# A minibinder against a bacterial universal stress protein

The binder covered an exposed strand edge of a bacterial universal stress protein, together with the largely hydrophobic face of a neighbouring helix and the start of the target chain.

Target sequence: MLQLKRILCPTDFSEAARRAFDLAIPLAEAFGAELYVIHVIPALPYVEPRPTYHFDVPEYERALHEEAERQMVAFVNELATRVVIHPIIAHGDVAAQILRAAEEQAVDMIVIATHGRTGWRHLVFGSVAEKIVRLARCPVLTVRQPSA

Starting binder: SKKLKEKLLEQLRKAMGPDDTFTFHGFSDNDIVDVGIALLRLYKEGKAEFNEPFDPEELKEILEEADEWEKEQAKEEKRNQ

A model of the two together, with the target as the first chain:
């Protein structure tokens, strides 16, 4: 018997990413599992220090983190569930940080959407899902949007 | 038993169409059975949707066999303790 205790679900806060949670939440309820919700703030492009530009990288990164925290609070509240949720905000390579969180939290599986938003931005989240499927050391359940 | 598990796996794989809402990656056969049964129960309760509707008689048969398989697993685990 599978003892599913910890489920990791990545999100980019989109409605399409929420489709994975429409499954992960009832699964967590059925197994008595807790849900780890991770959002990764992508690494900034390489920028050499420029004395002629007063760009404060630490302050900018702090602002990005604070905005992600606000978005996470709103996202979790909209899930409207009694499942225990552990929010995680990380910085860096999206796939690498998700894989790291899966190992650090010893999750039993990852539930991830394969298609995010309509249009070309969905390609970014889809390539993350492909990397997770290939590299994860735990089971991965991919969720796709139903046909219209 | 192993024979019952293989029957459940066959039924679960048959029940998922070519445009499945869900795809399992890196699951053991036991984990596919456990999660697949949970997904079918969620579907019966109206909490999950598949791309194609299930035949109600087939769903009932699969879930009855799933109940039997889970009883066998619980009995085997106690014996191994």
């Amino acid at each position: 018997m599978l003892q599913l205790k910890r489920i990791l679900c990545p999100t980019d806060f989109s409605e399409a990413a929420r489709r994975a949670f429409d499954l992960a939440i009832p699964l967590a309820e059925a197994f008595g599992a807790e849900l780890y919700v991770i959002h990764v703030i992508p690494a900034l492009p390489y920028v050499e220090p420029r004395p002629t530009y007063h760009f404060d990288v630490p302050e900018y990164e702090r602002a990005l983190h604070e905005e992600a925290e606000r978005q996470m609070v709103a996202f979790v509240n909209e899930l409207a569930t009694r499942v225990v949720i552990h929010p995680i905000i990380a910085h860096g390579d999206v796939a690498a940080q998700i894989l790291r969180a899966a190992e650090e939290q010893a999750v039993d599986m990852i539930v991830i959407a394969t298609h995010g938003r309509t249009g070309w931005r969905h390609l970014v989240f889809g390539s993350v899902a492909e990397k997770i499927v290939r590299l994860a050391r735990c089971p991965v359940l991919t969720v796709r949007q139903p046909s219209a | 038993s192993k024979k019952l598990k293989e029957k459940l796996l066959e039924q679960l794989r048959k029940a998922m169409g070519p445009d499945d809402t869900f795809t399992f990656h890196g699951f053991s056969d036991n984990d596919i059975v456990d999660v697949g049964i949970a997904l079918l129960r969620l579907y019966k309760e109206g909490k999950a949707e598949f791309n194609e509707p299930f035949d109600p008689e087939e769903l009932k048969e699969i879930l009855e066999e799933a109940d039997e398989w889970e009883k066998e697993q619980a009995k085997e685990e106690k014996r191994n303790q």

All structures and binding outcomes here were predicted by computation, and none came from an experiment.

In the starting model, binder T21, T23 and H25 formed backbone hydrogen bonds with target R144, T142 and V140. The binder's second helix lay across target L23, P26, L27 and F31 and reached target M1 and L2. Each step was compared with the working design, the best binder up to that point. Residues below belong to the binder unless marked as the target's.

## The paired strand and its surroundings

Step 1 made the swap Q73M in the third helix, where glutamine had no lasting contact with the target. The variant was expected to bind about as tightly as the working design, which stayed unchanged. Methionine reached target M1, but touching a chain end apparently added little.

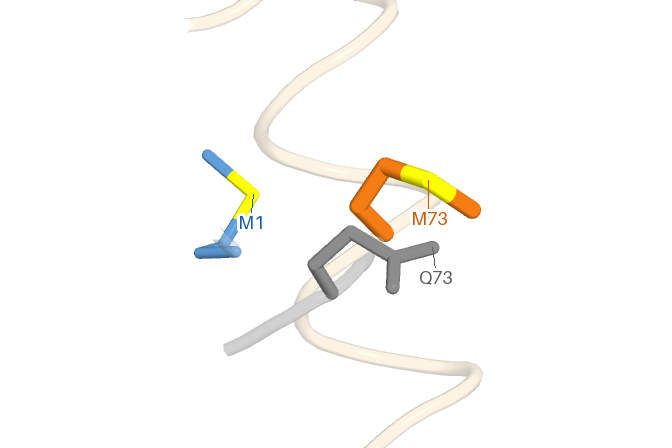
Q73M beside target M1, with the old side chain in gray, the new one in orange and target residues in blue. The close-ups each come from a single predicted structure, whose polar contacts are dashed; only those that persist from model to model count as bonds in the text.

Step 2 tried T21I, at a strand residue whose backbone paired with target R144. In the prediction, the binder bearing it performed like the working design. Isoleucine kept the pairing, which suggested that another beta-branched residue could serve without threonine's hydroxyl.

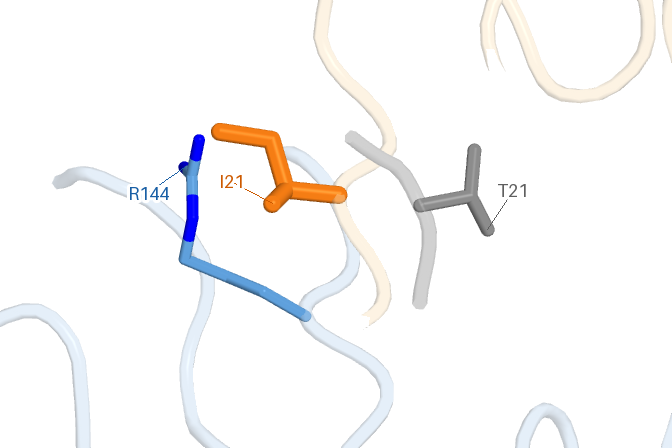
T21I beside target R144.

Step 3 introduced F22L on the strand, where phenylalanine rested against target L23 and L141. The swap was predicted to raise affinity greatly and was carried forward. Leucine touched the same residues, although binder L39 lost contact with target L23. A smaller, more adaptable hydrophobic side chain may have fitted better between the target's helix and strand.

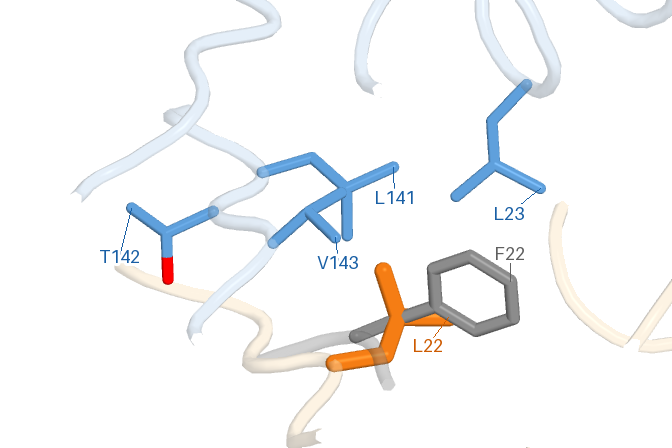
F22L with target L23, L141, T142 and V143.

Step 4 made F27W in the loop after the strand, where phenylalanine nestled among target M109, P139, V140 and L141. The variant was expected to bind far more weakly than the working design. Of those partners, tryptophan kept only target P139, and contact with target L23 passed from L22 to L39. The larger ring probably could not fit the same hollow.

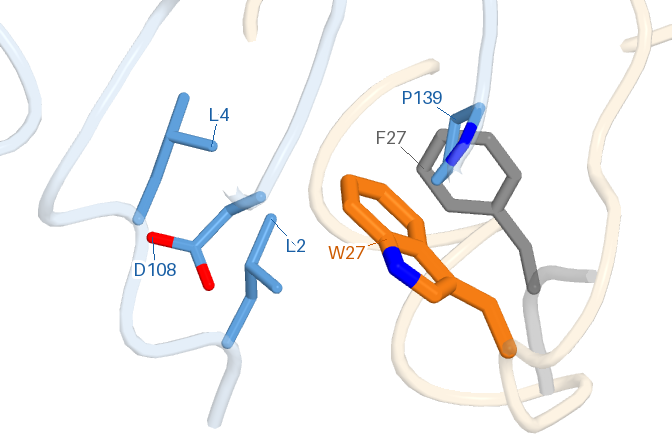
F27W with target L2, L4, D108 and P139, the old binder overlaid on the new pose.

Step 5 combined F24L on the strand with F50L in a loop, replacing rings that touched target L141 and L23, respectively. This binder fell far short of the working design in the prediction. L24 still met target L141, but L50 had no steady partner. F27, V35 and L42 lost contacts, while L22 and L39 gained them. The packing seemed to have shifted broadly, and neither swap could be blamed alone.

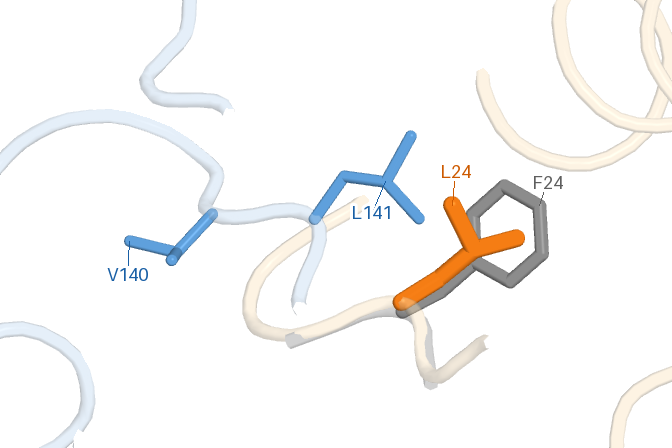
F24L with target V140 and L141.

Step 6 paired S1M, at a terminus with no steady target contact, with T21Y, where the backbone bonded to target R144. Together they were predicted to lower affinity sharply. The new methionine stayed free, while tyrosine kept the pairing and also leaned on target R144. These contacts did not explain the loss, though a bulky ring may have suited the site less than threonine or isoleucine.

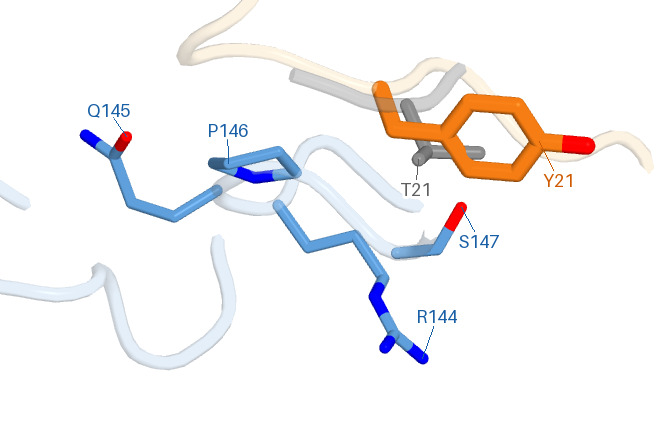
T21Y with target R144, Q145, P146 and S147.

Step 7 brought in D19L and F27M. The loop aspartate had only grazed target R144, Q145 and P146, whereas F27 sat among target M109, P139, V140 and L141. Much weaker binding was expected than for the working design. L19 brushed target R144, and M27 retained only target M109 and P139. As with tryptophan, reduced packing at position 27 was a plausible cause, but D19L could also have contributed.

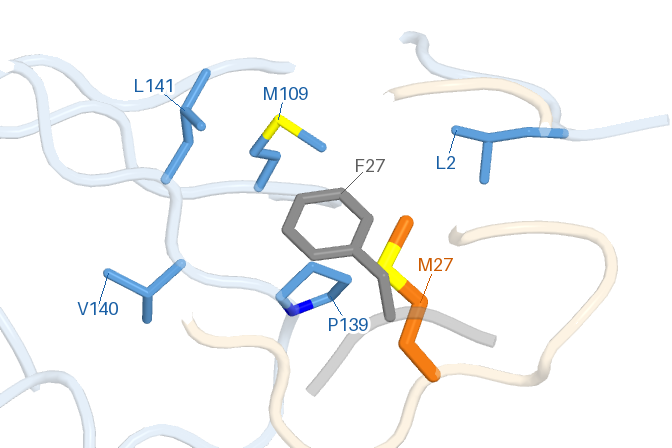
F27M with target L2, M109, P139, V140 and L141.

## The second helix, the strand and the flanking loops

Step 8 made L42A in the second helix, where leucine lay against target P26 and A30. The binder bearing it outperformed the working design in the prediction and took its place. Alanine only skimmed target P26, so added contact at this site was not the explanation. A small, helix-favoring residue may have let the two helices settle together more comfortably.

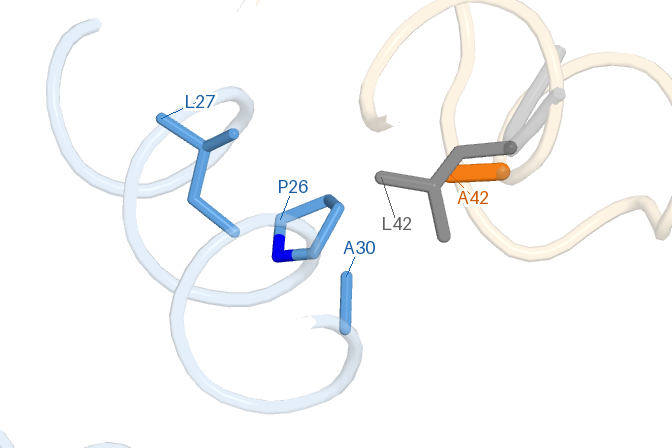
L42A with target P26, L27 and A30.

Step 9 combined D19P and L39N, at residues that touched target P146 and L27, respectively. The pair was predicted to lower affinity greatly. Proline had no steady partner, and asparagine met target L23 instead. L22 traded target L141 for target V143, and F50 lost target L23. A polar amide among hydrophobic residues was probably costly, although proline might also have strained its loop.

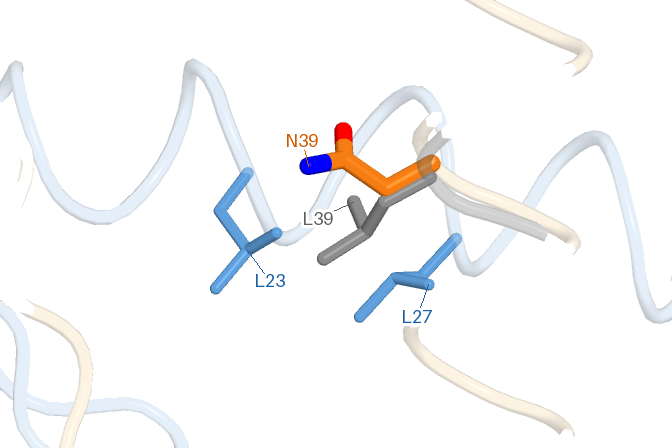
L39N with target L23 and L27.

Step 10 tried H25M on the strand. Histidine touched target V133, V140 and T142, hydrogen bonding to the last and pairing with the backbone of target V140. The variant was expected to bind about as tightly as the working design. Methionine kept the backbone pairing and the contact with target V133, so the bond to target T142 appeared dispensable.

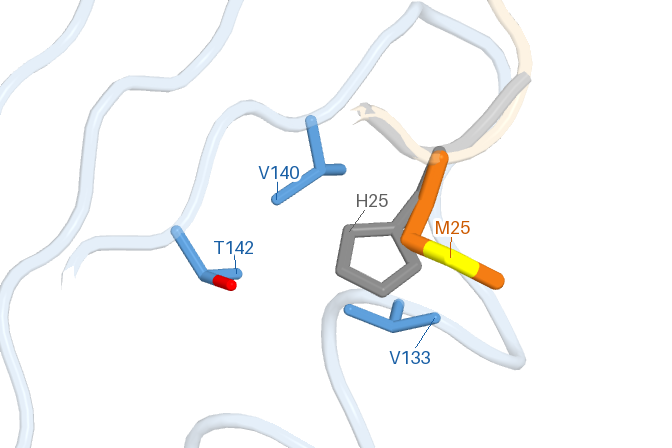
H25M with target V133, V140 and T142.

Step 11 introduced N51Y at a loop residue that lightly brushed target R19. In the prediction, this binder underperformed the working design. Tyrosine made no lasting target contact. So small a change in contacts left the result unexplained, though asparagine may have better suited the loop's shape.

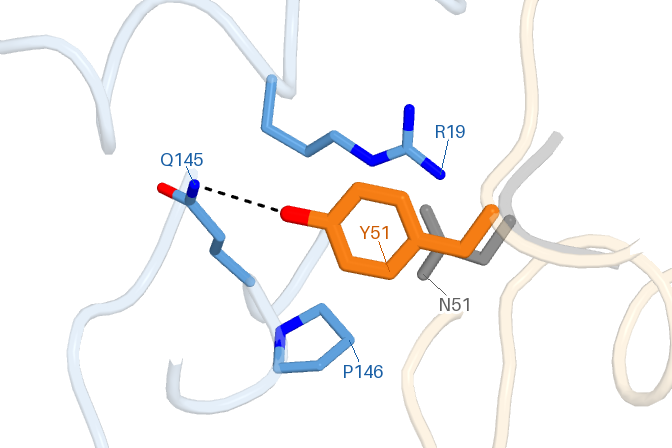
N51Y with target R19, Q145 and P146.

Step 12 joined D19L with A48T, at loop positions resting on target P146 and P26, respectively. The swaps were expected to lower affinity. Leucine had no steady partner, while threonine hydrogen bonded to the backbone of target D22. A42 and N51 gained contacts, but F50 lost target L23 and E77 lost its bond to target M1. Threonine may have nudged the loop carrying F50, though its effect was not isolated.

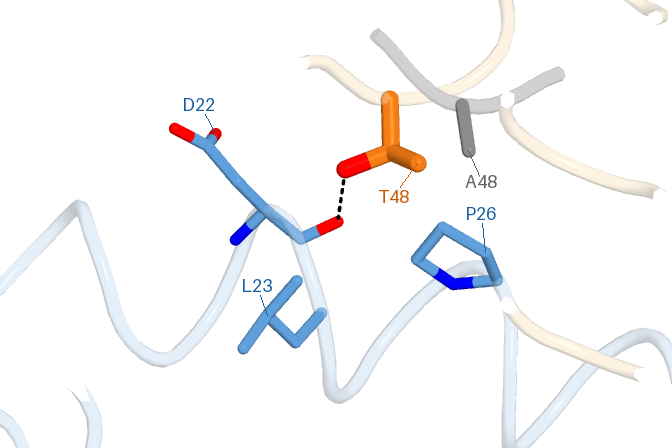
A48T with target D22, L23 and P26.

Step 13 combined S1M, at the free terminus, with D19E, where aspartate touched target P146. Predicted binding was about as tight as for the working design. Neither new residue held a target contact, suggesting that the touch on target P146 mattered little. The tolerance of S1M here also made T21Y the likelier cause of the loss in step 6.

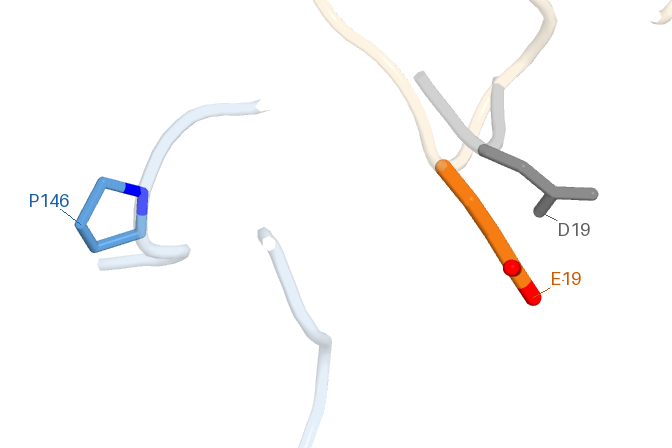
D19E beside target P146.

## The hydrophobic centre and the polar rim

Step 14 made L22T, where leucine bridged target L23 and L141. The binder bearing it was predicted to perform far below the working design. Threonine touched only target L141, and E77 lost its bond to target M1. Taken with step 3, this suggested a site that suited a medium-sized hydrophobic residue, with phenylalanine too bulky and threonine too short or polar.

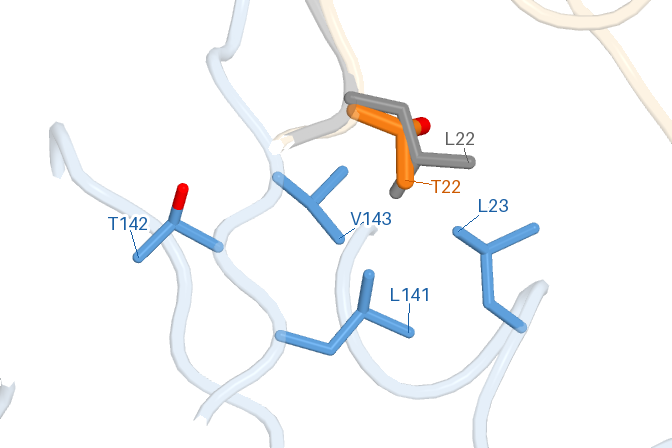
L22T with target L23, L141, T142 and V143.

Step 15 paired D20E with E77K. Loop residue D20 formed a salt bridge with target R19 and touched target Q145, while E77 in the third helix hydrogen bonded to the backbone of target M1. The swaps were expected to raise affinity, and both were carried forward. E20 kept aspartate's interactions and also lay against target R19, whereas K77 had no steady target contact. Glutamate's longer reach may have helped, but neither swap was tried alone.

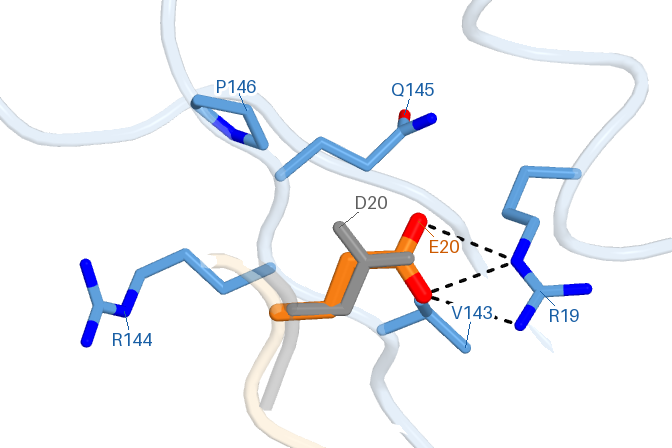
D20E with target R19, V143, R144, Q145 and P146.

Step 16 tried D19Y, where aspartate still rested on target P146. The variant was expected to bind about as well as the working design. Tyrosine made only glancing contact with target R144, Q145 and P146, consistent with a rim position that had room for a ring but little use for one.

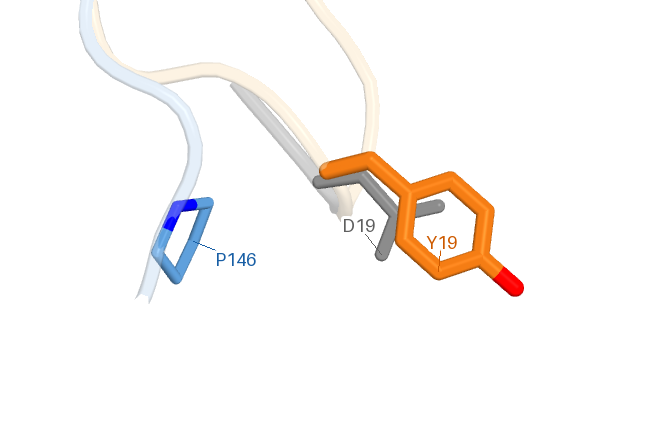
D19Y beside target P146.

Step 17 changed the second helix with D34E and L39V. D34 touched target M1 and L2 and hydrogen bonded to the latter's backbone, while L39 spanned target L23 and L27. This binder underperformed the working design in the prediction. Glutamate preserved aspartate's contacts, but valine reached only target L27. Valine's shorter reach and lower helix propensity offered a likely reason, without excluding a cost from D34E.

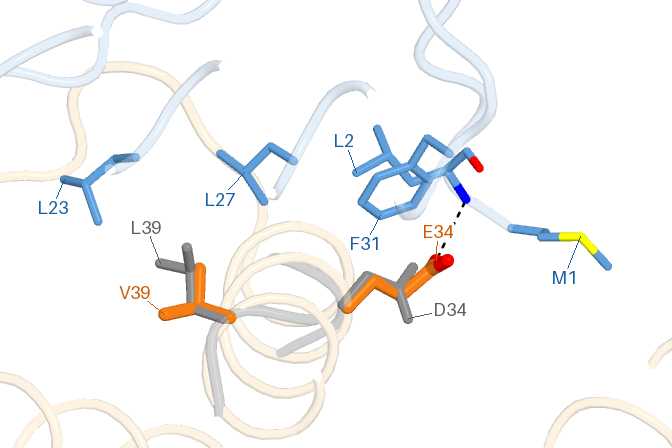
D34E and L39V with target M1, L2, L23, L27 and F31.

Step 18 made H25Y, at the histidine that touched target V133, V140 and T142 and hydrogen bonded to the latter two. The swap was expected to leave affinity intact and was not adopted. Tyrosine kept the packing and backbone pairing without the bond to target T142, again suggesting that this bond was optional.

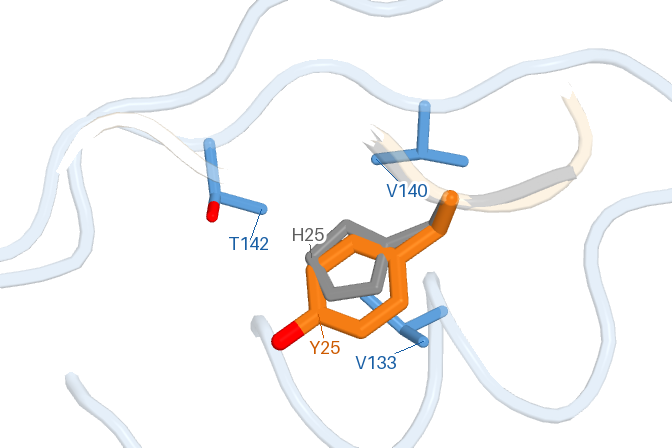
H25Y with target V133, V140 and T142.

## The interface as a whole

The best design carried D20E, F22L, L42A and E77K. It had a confidently modelled interface and was predicted to bind far better than the start.

Final binder: SKKLKEKLLEQLRKAMGPDETLTFHGFSDNDIVDVGIALLRAYKEGKAEFNEPFDPEELKEILEEADEWEKEQAKEKKRNQ

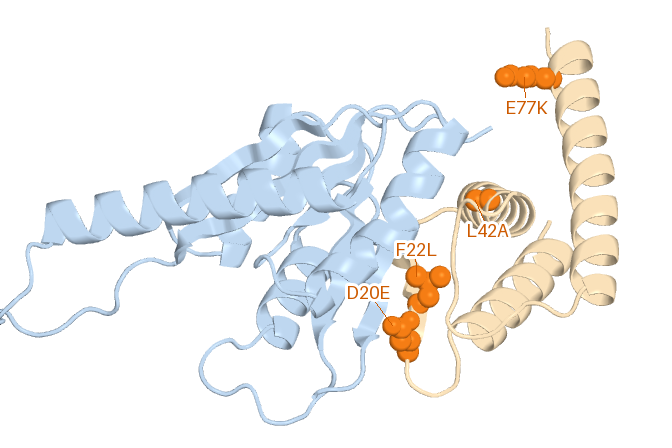
The final complex, with the target in pale blue, the binder in pale orange and side chains that differ from the start as orange spheres.

The predictions favored a binder strand paired through positions 21, 23 and 25 with the target's strand edge, backed by well-fitted hydrophobic side chains. Leucine was preferred to phenylalanine or threonine at 22, and phenylalanine to tryptophan at 27. Combined swaps gave less direct support for keeping F24, F50 and A48, and for a full-length leucine at 39 against target L23 and L27. Alanine was favored over leucine at 42. At the rim, E20 beside target R19 was favored together with K77.

There was more freedom at 25, which accepted methionine or tyrosine, at 19, which accepted glutamate or tyrosine, and at 21, which accepted isoleucine. The predictions argued against tyrosine at 51 and, less certainly, against tyrosine at 21, methionine at 27, and short or polar residues at 39. Across the hydrophobic centre, they favored side chains that fitted the space over those that simply added bulk.